Interviewer: The target is the anaerobic benzoate catabolism transcriptional regulator from Microbacterium: MVDTERSSALAHVIKTFRTEHVKMSRKELAKRSGVNESTIQKIEDGRSPNPGIFTIAAIAVELGLDVTDLLRRRTGPLRPQSLPRPAAPKSADDS

The starting nanobody, numbered sequentially along its chain, is: QVQLQESGGGLVQAGGSLRLSCAASGNTSSILSMGWYRQAPGKEREFVAAIFKDGRINYADSVKGRFTISRDNAKNTVYLQMNSLKPEDTAVYYCASNGYSYWGQGTQVTVSS

Predicted complex (target, then binder):
Amino acid sequence: MVDTERSSALAHVIKTFRTEHVKMSRKELAKRSGVNESTIQKIEDGRSPNPGIFTIAAIAVELGLDVTDLLRRRTGPLRPQSLPRPAAPKSADDS
Amino acid sequence: QVQLQESGGGLVQAGGSLRLSCAASGNTSSILSMGWYRQAPGKEREFVAAIFKDGRINYADSVKGRFTISRDNAKNTVYLQMNSLKPEDTAVYYCASNGYSYWGQGTQVTVSS
């Protein structure tokens, strides 16, 4: 409940604004923002609840959203039992 | 920080027109988008129209062809021209900027049959 709610806040805002207010495909957002389409999908699906600042800023600019507001909607790491072990430092697209 | 103030609401007969204004003040250089939302009693707030810094405009299907959003950058003001109004358009209309980040206080629009 708590993790879903925190992830859904960021995920919900990005997906709703992209699909209903901007009416932009995920592919087009990827093209415009330089963020991989798969990364955008993970964020919108709640599977990437804490994207890096550069990923957030790139998406925010293209959707007309406030960067600071989106940064506040990120949640911390998921509970340890639900996270896979990191193998290497994340790239800007995976942040 | 951005402050938004709506004006132009009121009572109008069905088929009539109103023009809403949303004046922005504060850190207006940070505004990337401005939009209109509305909330009828007992209903969820719904999207009406948005205008983006790059000039893109989108409307909810229910208002296409009847409502027009526009912007005067010199005045930091966004307008919603509402034509062919229906009783179903009765709601409090809210202006928002940068998605859901900043909100005005709302202006009542009542369309009588």
């Amino acid at each position: 409940m708590v993790d879903t709610e925190r992830s859904s806040a960021l995920a919900h805002v990005i997906k709703t604004f992209r699909t209903e207010h901007v009416k932009m495909s995920r592919k087009e957002l990827a093209k415009r923002s330089g963020v991989n389409e798969s990364t955008i999908q993970k964020i919108e699906d709640g599977r990437s609840p804490n994207p890096g600042i550069f990923t957030i800023a790139a998406i925010a600019v293209e959707l007309g959203l406030d960067v600071t507001d989106l940064l506040r909607r990120r949640t911390g790491p998921l509970r340890p039992q639900s996270l896979p072990r990191p193998a290497a430092p994340k790239s800007a697209d995976d942040s | 920080q951005v402050q938004l103030q709506e004006s132009g609401g009121g009572l109008v007969q069905a088929g009539g027109s109103l023009r809403l204004s949303c004046a922005a003040s504060g850190n207006t250089s940070s505004i990337l988008s401005m939009g209109w939302y509305r909330q009828a009693p007992g209903k969820e707030r719904e999207f009406v129209a948005a205008i983006f810094k790059d000039g893109r405009i989108n409307y909810a299907d229910s208002v296409k062809g009847r409502f027009t959003i526009s912007r005067d950058n010199a005045k930091n003001t966004v307008y919603l021209q509402m034509n062919s109004l229906k009783p179903e358009d009765t709601a409090v209309y809210y202006c928002a900027s940068n998605g859901y980040s900043y909100w005005g206080q709302g202006t009542q629009v009542t369309v009588s049959s």

Designer: All structures and binding effects here are computed, and none has been tested experimentally.

Interviewer: What happens with Ser33 to Glu in CDR1 and Asn58 to His in CDR2?

Designer: Computed binding goes down. In the parent, Ser33 hydrogen-bonds to the backbone of the target's Gly64, and Asn58 to that of the target's His21 and Val22. Larger side chains may not fit so near the main chain, but this design has no reliable pose, and neither mutation can be singled out.

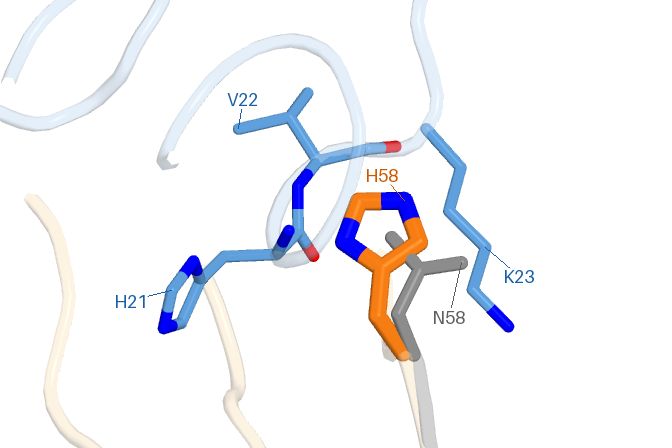
Asn58 to His, laid onto the parent's pose near target His21, Val22 and Lys23, with the old side chain gray, the new one orange and target residues blue. In every panel, a dashed line is a polar contact in that particular model; the discussion ignores those that don't recur across predictions.

Interviewer: And Leu32 to Thr in CDR1, with Asp54 to His in CDR2?

Designer: The design comes out ahead in the prediction and becomes the parent. Leu32 only rested against the target's Gly64, whereas threonine, with its hydroxyl, also hydrogen-bonds to the backbone of Gly64 and Leu65. His54 gives up aspartate's salt bridge to the target's Arg32 and hardly reaches it. The pose shifts, bringing binder Phe52 against target His21 and binder Arg56 to target Lys23 and Met24. The new hydrogen bonds plausibly help, though the two mutations share the credit.

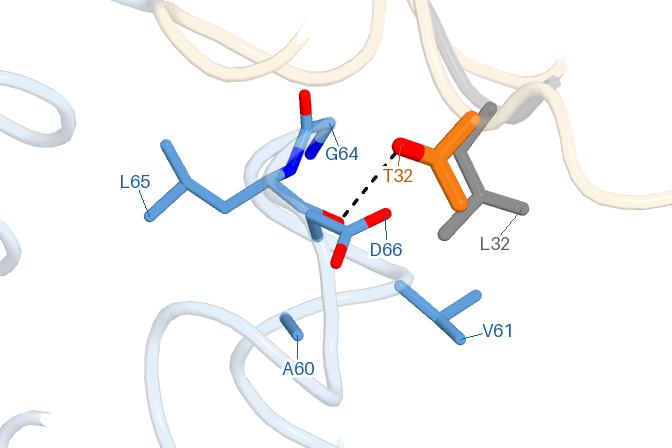
Leu32 to Thr, with the old binder laid onto the new pose near target Gly64 and Leu65.

Interviewer: How about Ser33 to Gly together with Phe52 to His in CDR2?

Designer: The modelled interface deteriorates sharply, leaving no trustworthy pose. Glycine removes the hydroxyl beside the target's Gly64, and histidine puts a polar ring where Phe52 lay against the target's Phe17, His21, Val22 and Leu63, a largely hydrophobic patch. Either loss could matter.

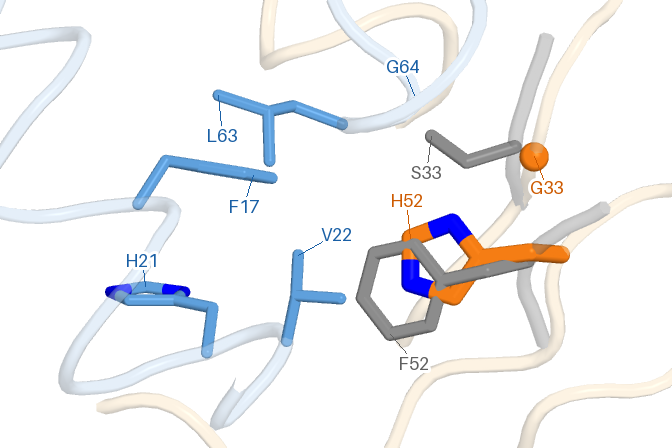
Phe52 to His and Ser33 to Gly, laid onto the parent's pose near target Phe17, His21, Val22, Leu63 and Gly64.

Interviewer: What does Ser101 to Arg do in CDR3?

Designer: Computed binding goes up substantially, and this becomes the parent. Serine simply touched the target's Asp66. Arginine forms a salt bridge with it and extends to the target's Thr68. That pairing apparently outweighs both the nearby positive charge of target Arg72 and a lost contact between binder Arg56 and target Met24.

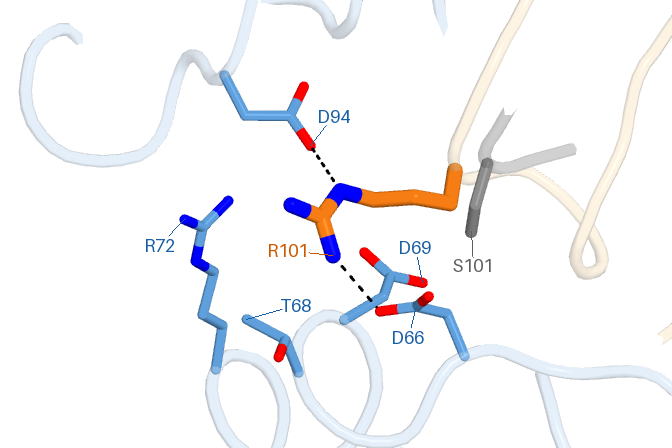
Ser101 to Arg, with target Asp66, Thr68 and Arg72.

Interviewer: What about Asn58 to Ile, plus Tyr100 to His in CDR3?

Designer: That pair underperforms badly in silico. Isoleucine cannot make asparagine's hydrogen bonds and only grazes the target's His21 and Val22. Tyr100 spanned the target's Val13, Phe17 and His21, while the smaller histidine keeps just Phe17. Other CDR2 contacts rearrange too, so the cause is hard to isolate.

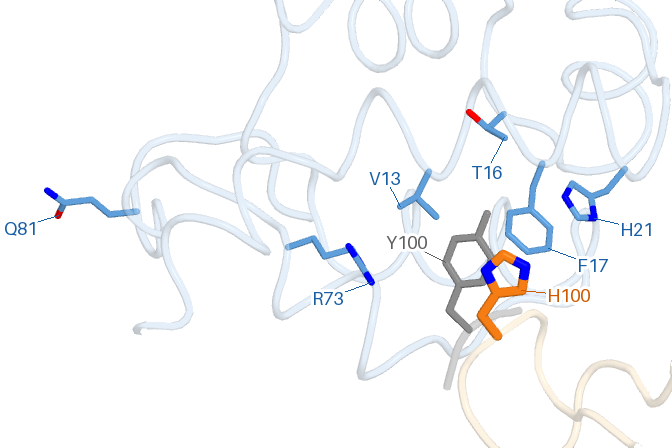
Tyr100 to His, with target Val13, Phe17 and His21.

Interviewer: Suppose the binder takes Thr32 to Trp and Arg56 to Val, in CDR1 and CDR2?

Designer: It falls far behind in the prediction, with no dependable pose. Bulky tryptophan replaces the threonine bonded to the target's Gly64 and Leu65. Valine has no side-chain equivalent of Arg56's hydrogen bonds to the backbone of target Val22 and Lys23, or its salt bridge to target Glu28. Two polar anchors are probably lost at once.

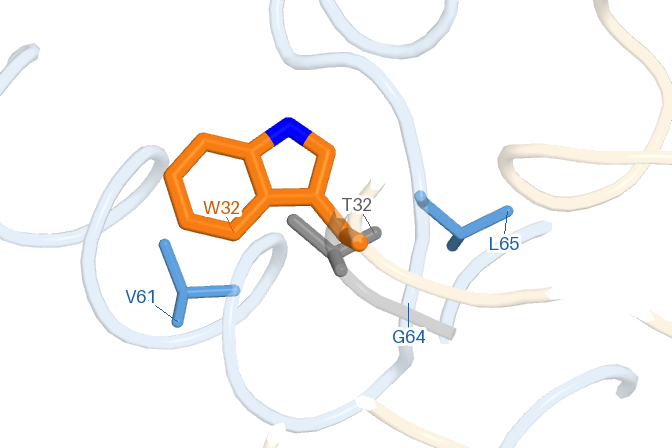
Thr32 to Trp, with target Val61, Gly64 and Leu65.

Interviewer: And Lys53 to Asn in CDR2, with Tyr102 to Arg in CDR3?

Designer: Computed binding drops steeply. Lys53 lay along the target's Val61 and Glu62, which the shorter, neutral asparagine may not manage. Tyr102 only brushed the target's Asp66. Arginine might seem suited to that acid, but without a credible pose, its effect is unknown.

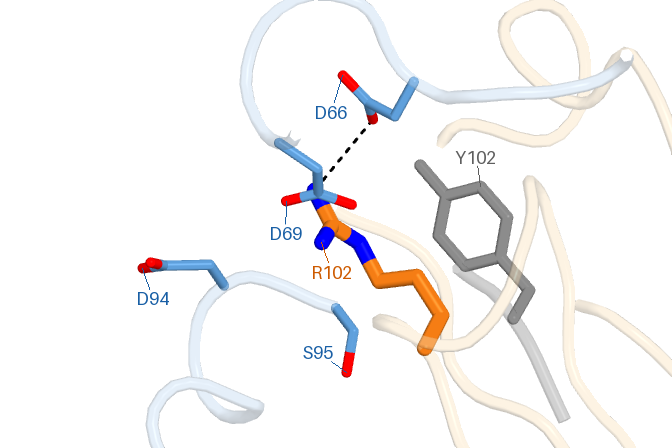
Tyr102 to Arg, with target Asp66 and Asp69.

Interviewer: How does Tyr100 to Phe fare on its own?

Designer: The modelled interface deteriorates greatly. The ring still meets the target's Phe17 and His21 but loses Val13. Tyrosine's extra reach may matter, although its hydroxyl shows no hydrogen bond in the parent, and the contacts don't fully explain so large an effect.

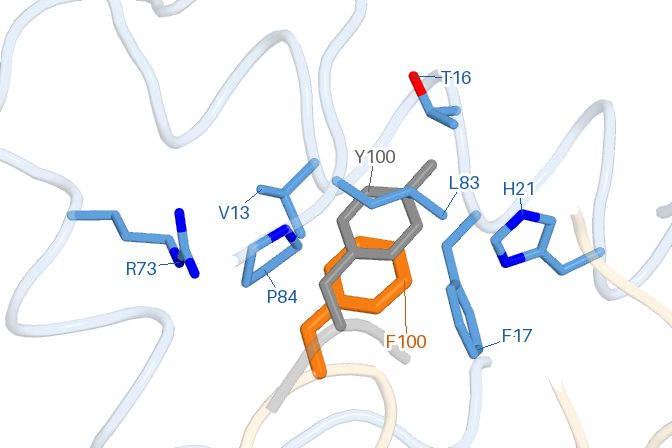
Tyr100 to Phe, with target Val13, Phe17 and His21.

Interviewer: What about Asn98 to Glu, also in CDR3?

Designer: This design underperforms by a wide margin in silico. Asn98 hydrogen-bonds to the target's Asp66, and glutamate would put a negative charge beside that acid. Repulsion is a reasonable inference, though no convincing pose emerges to check it.

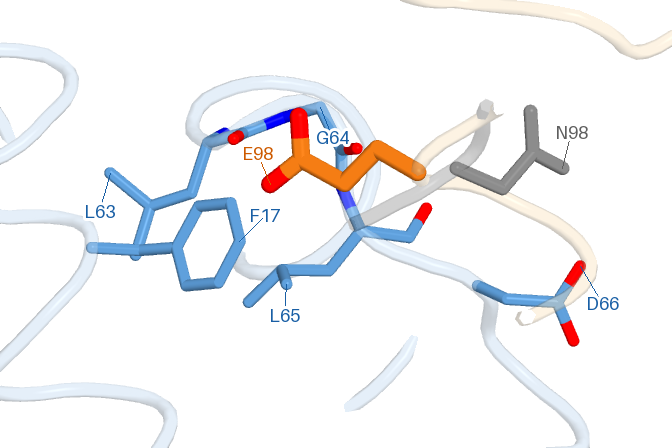
Asn98 to Glu, laid onto the parent's pose near target Gly64, Leu65 and Asp66.

Interviewer: What if the binder's Arg101 goes to His?

Designer: Computed binding goes down. Histidine touches the target's Asp66 and Asp69, but the salt bridge and the contact with target Thr68 disappear. Being shorter and mostly uncharged, it seems a poor substitute. Binder Tyr100 also loses target Val13.

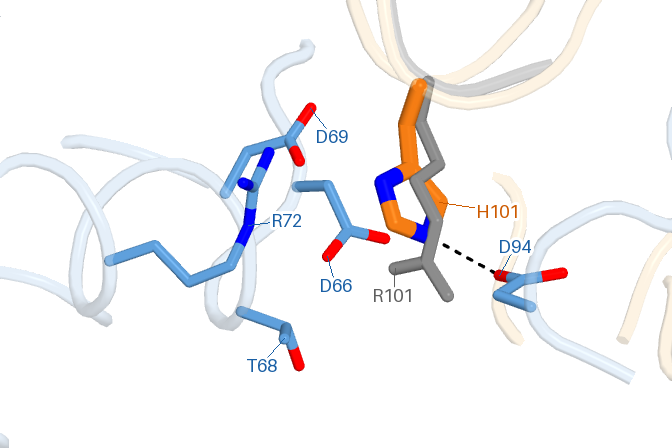
Arg101 to His, with target Asp66, Thr68 and Asp69.

Interviewer: And Phe52 to Tyr with Lys53 to Arg?

Designer: The design comes out behind in the prediction. Tyr52 gains a hydrogen bond to the backbone of the target's His21 and packs against Val22 and Leu63, where phenylalanine met His21 and Val22. Arg53 keeps the target's Val61 but loses Glu62. Even conservative swaps can cost something together, despite an added hydrogen bond.

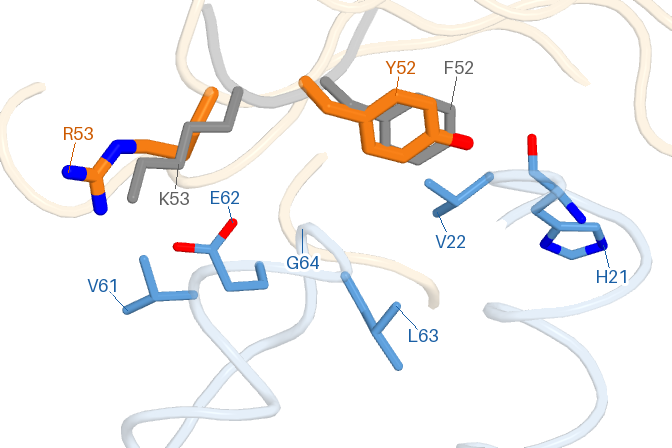
Phe52 to Tyr and Lys53 to Arg, with target His21, Val22, Val61, Glu62 and Leu63.

Interviewer: How does Arg101 to Gln compare with the parent?

Designer: Far behind in the prediction, and its placement is uncertain. Glutamine is fairly long and polar but cannot form a salt bridge with the target's Asp66. Alongside serine and histidine, it suggests that this position benefits from positive charge.

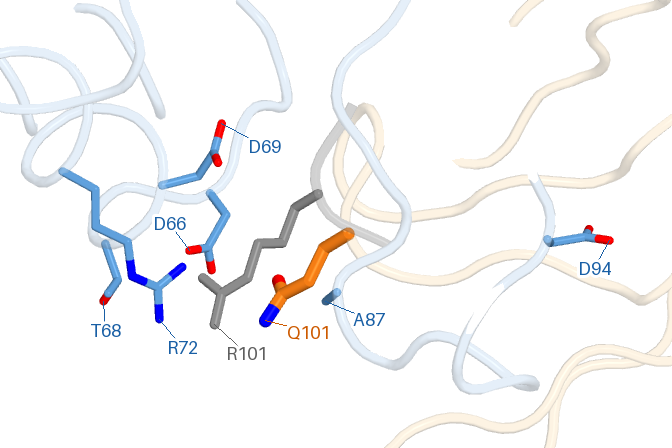
Arg101 to Gln, with target Asp66, Thr68 and Arg72.

Interviewer: What does Tyr100 to Lys give?

Designer: The modelled interface deteriorates. Lysine keeps only the target's Phe17, losing Val13 and His21, and binder Arg101 loses its salt bridge to target Asp66. Like histidine and phenylalanine, it misses Val13, which suggests that tyrosine's particular shape suits this spot.

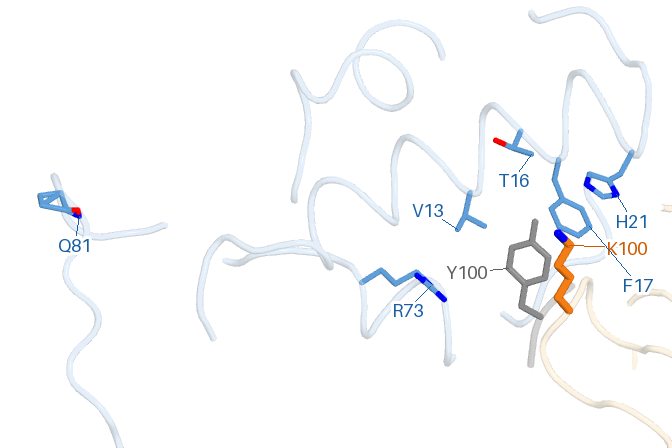
Tyr100 to Lys, with target Val13, Phe17 and His21.

Interviewer: And Arg56 to Phe?

Designer: It underperforms in silico. The ring retains contact with the target's Val22, but the backbone hydrogen bonds and the salt bridge to target Glu28 are gone. Those seem worth more than relief from the like charge of target Arg32.

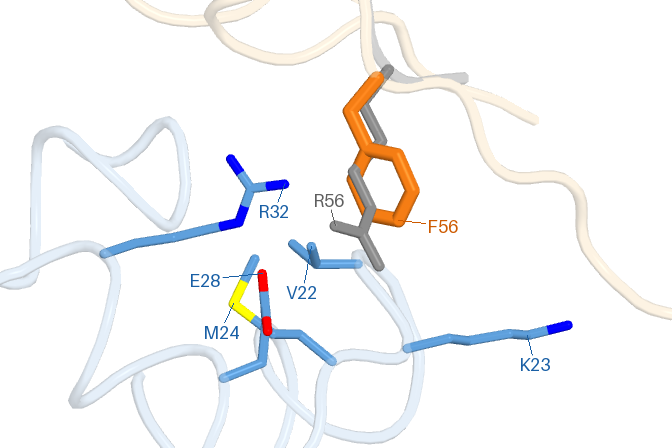
Arg56 to Phe, with target Val22, Lys23, Glu28 and Arg32.

Interviewer: What happens with Ser33 to His?

Designer: Computed binding goes down a long way. Histidine lies against the target's Phe17 instead of bonding to Gly64. Binder Thr32 also loses its hydrogen bond to target Leu65, and binder Asn98 its bond to target Asp66. The ring probably disturbs a close fit that a small hydroxyl side chain allows.

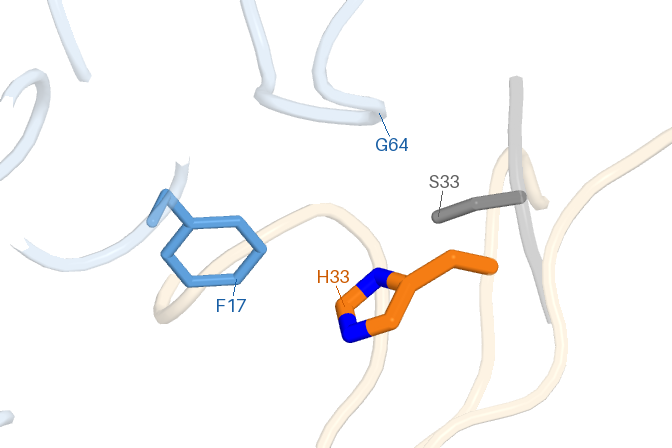
Ser33 to His, with target Phe17 and Gly64.

Interviewer: What about Asn58 to Gly?

Designer: The modelled interface improves, and the mutation is kept. Glycine surrenders the hydrogen bonds to the target's His21 and Val22 and the contact with Lys23, and binder Tyr100 loses target His21. However, binder Tyr59 gains a backbone hydrogen bond to target Lys23, and binder Arg56 regains target Met24. Removing the side chain may let CDR2 settle more comfortably, which would fit the setbacks in designs carrying histidine or isoleucine here, though both had a second mutation.

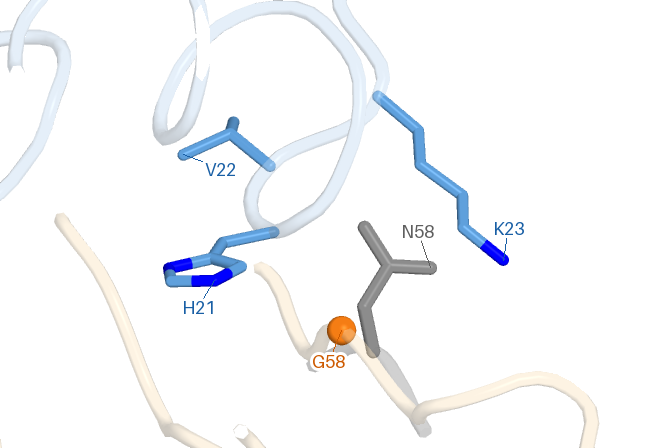
Asn58 to Gly, with target His21, Val22 and Lys23.

Interviewer: Which design is best overall?

Designer: That one, carrying Leu32 to Thr, Asp54 to His, Asn58 to Gly and Ser101 to Arg. It far outperforms the starting nanobody in silico, with a confidently modelled interface. Its sequence is: QVQLQESGGGLVQAGGSLRLSCAASGNTSSITSMGWYRQAPGKEREFVAAIFKHGRIGYADSVKGRFTISRDNAKNTVYLQMNSLKPEDTAVYYCASNGYRYWGQGTQVTVSS

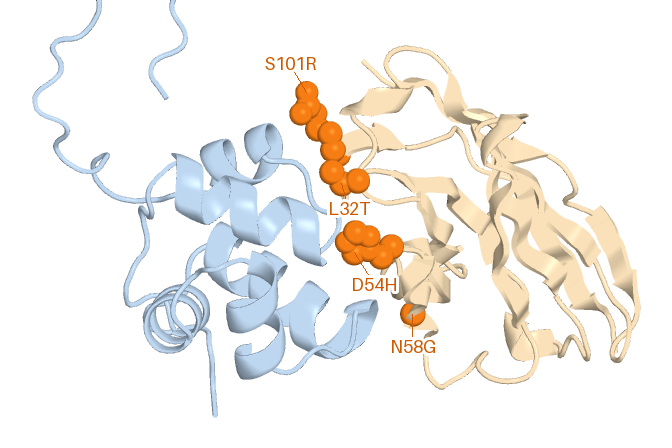
The final complex, with the target pale blue, the binder pale orange and side chains that differ from the start as orange spheres.

Interviewer: So what does this target want from a binder?

Designer: The predictions favor small hydroxyl side chains at binder positions 32 and 33, bonding to the target's backbone around Gly64 and Leu65. Target Asp66 is best met by a neutral hydrogen-bonding partner, Asn98, and a long cation, Arg101.

Binder aromatics cover the target's helical surface: Tyr100 on Val13 and Phe17, Phe52 on His21, Val22 and Leu63, and framework Tyr37 and Phe47 on His21. Binder Lys53, Arg56 and Asp61 pair with target Glu62, Glu28 and Lys23 respectively, while glycine suits binder position 58.

In the binder, the predictions argue against bulk at 33, an acid at 98, losing the positive charge at 56 or 101, and replacing Tyr100, even with phenylalanine.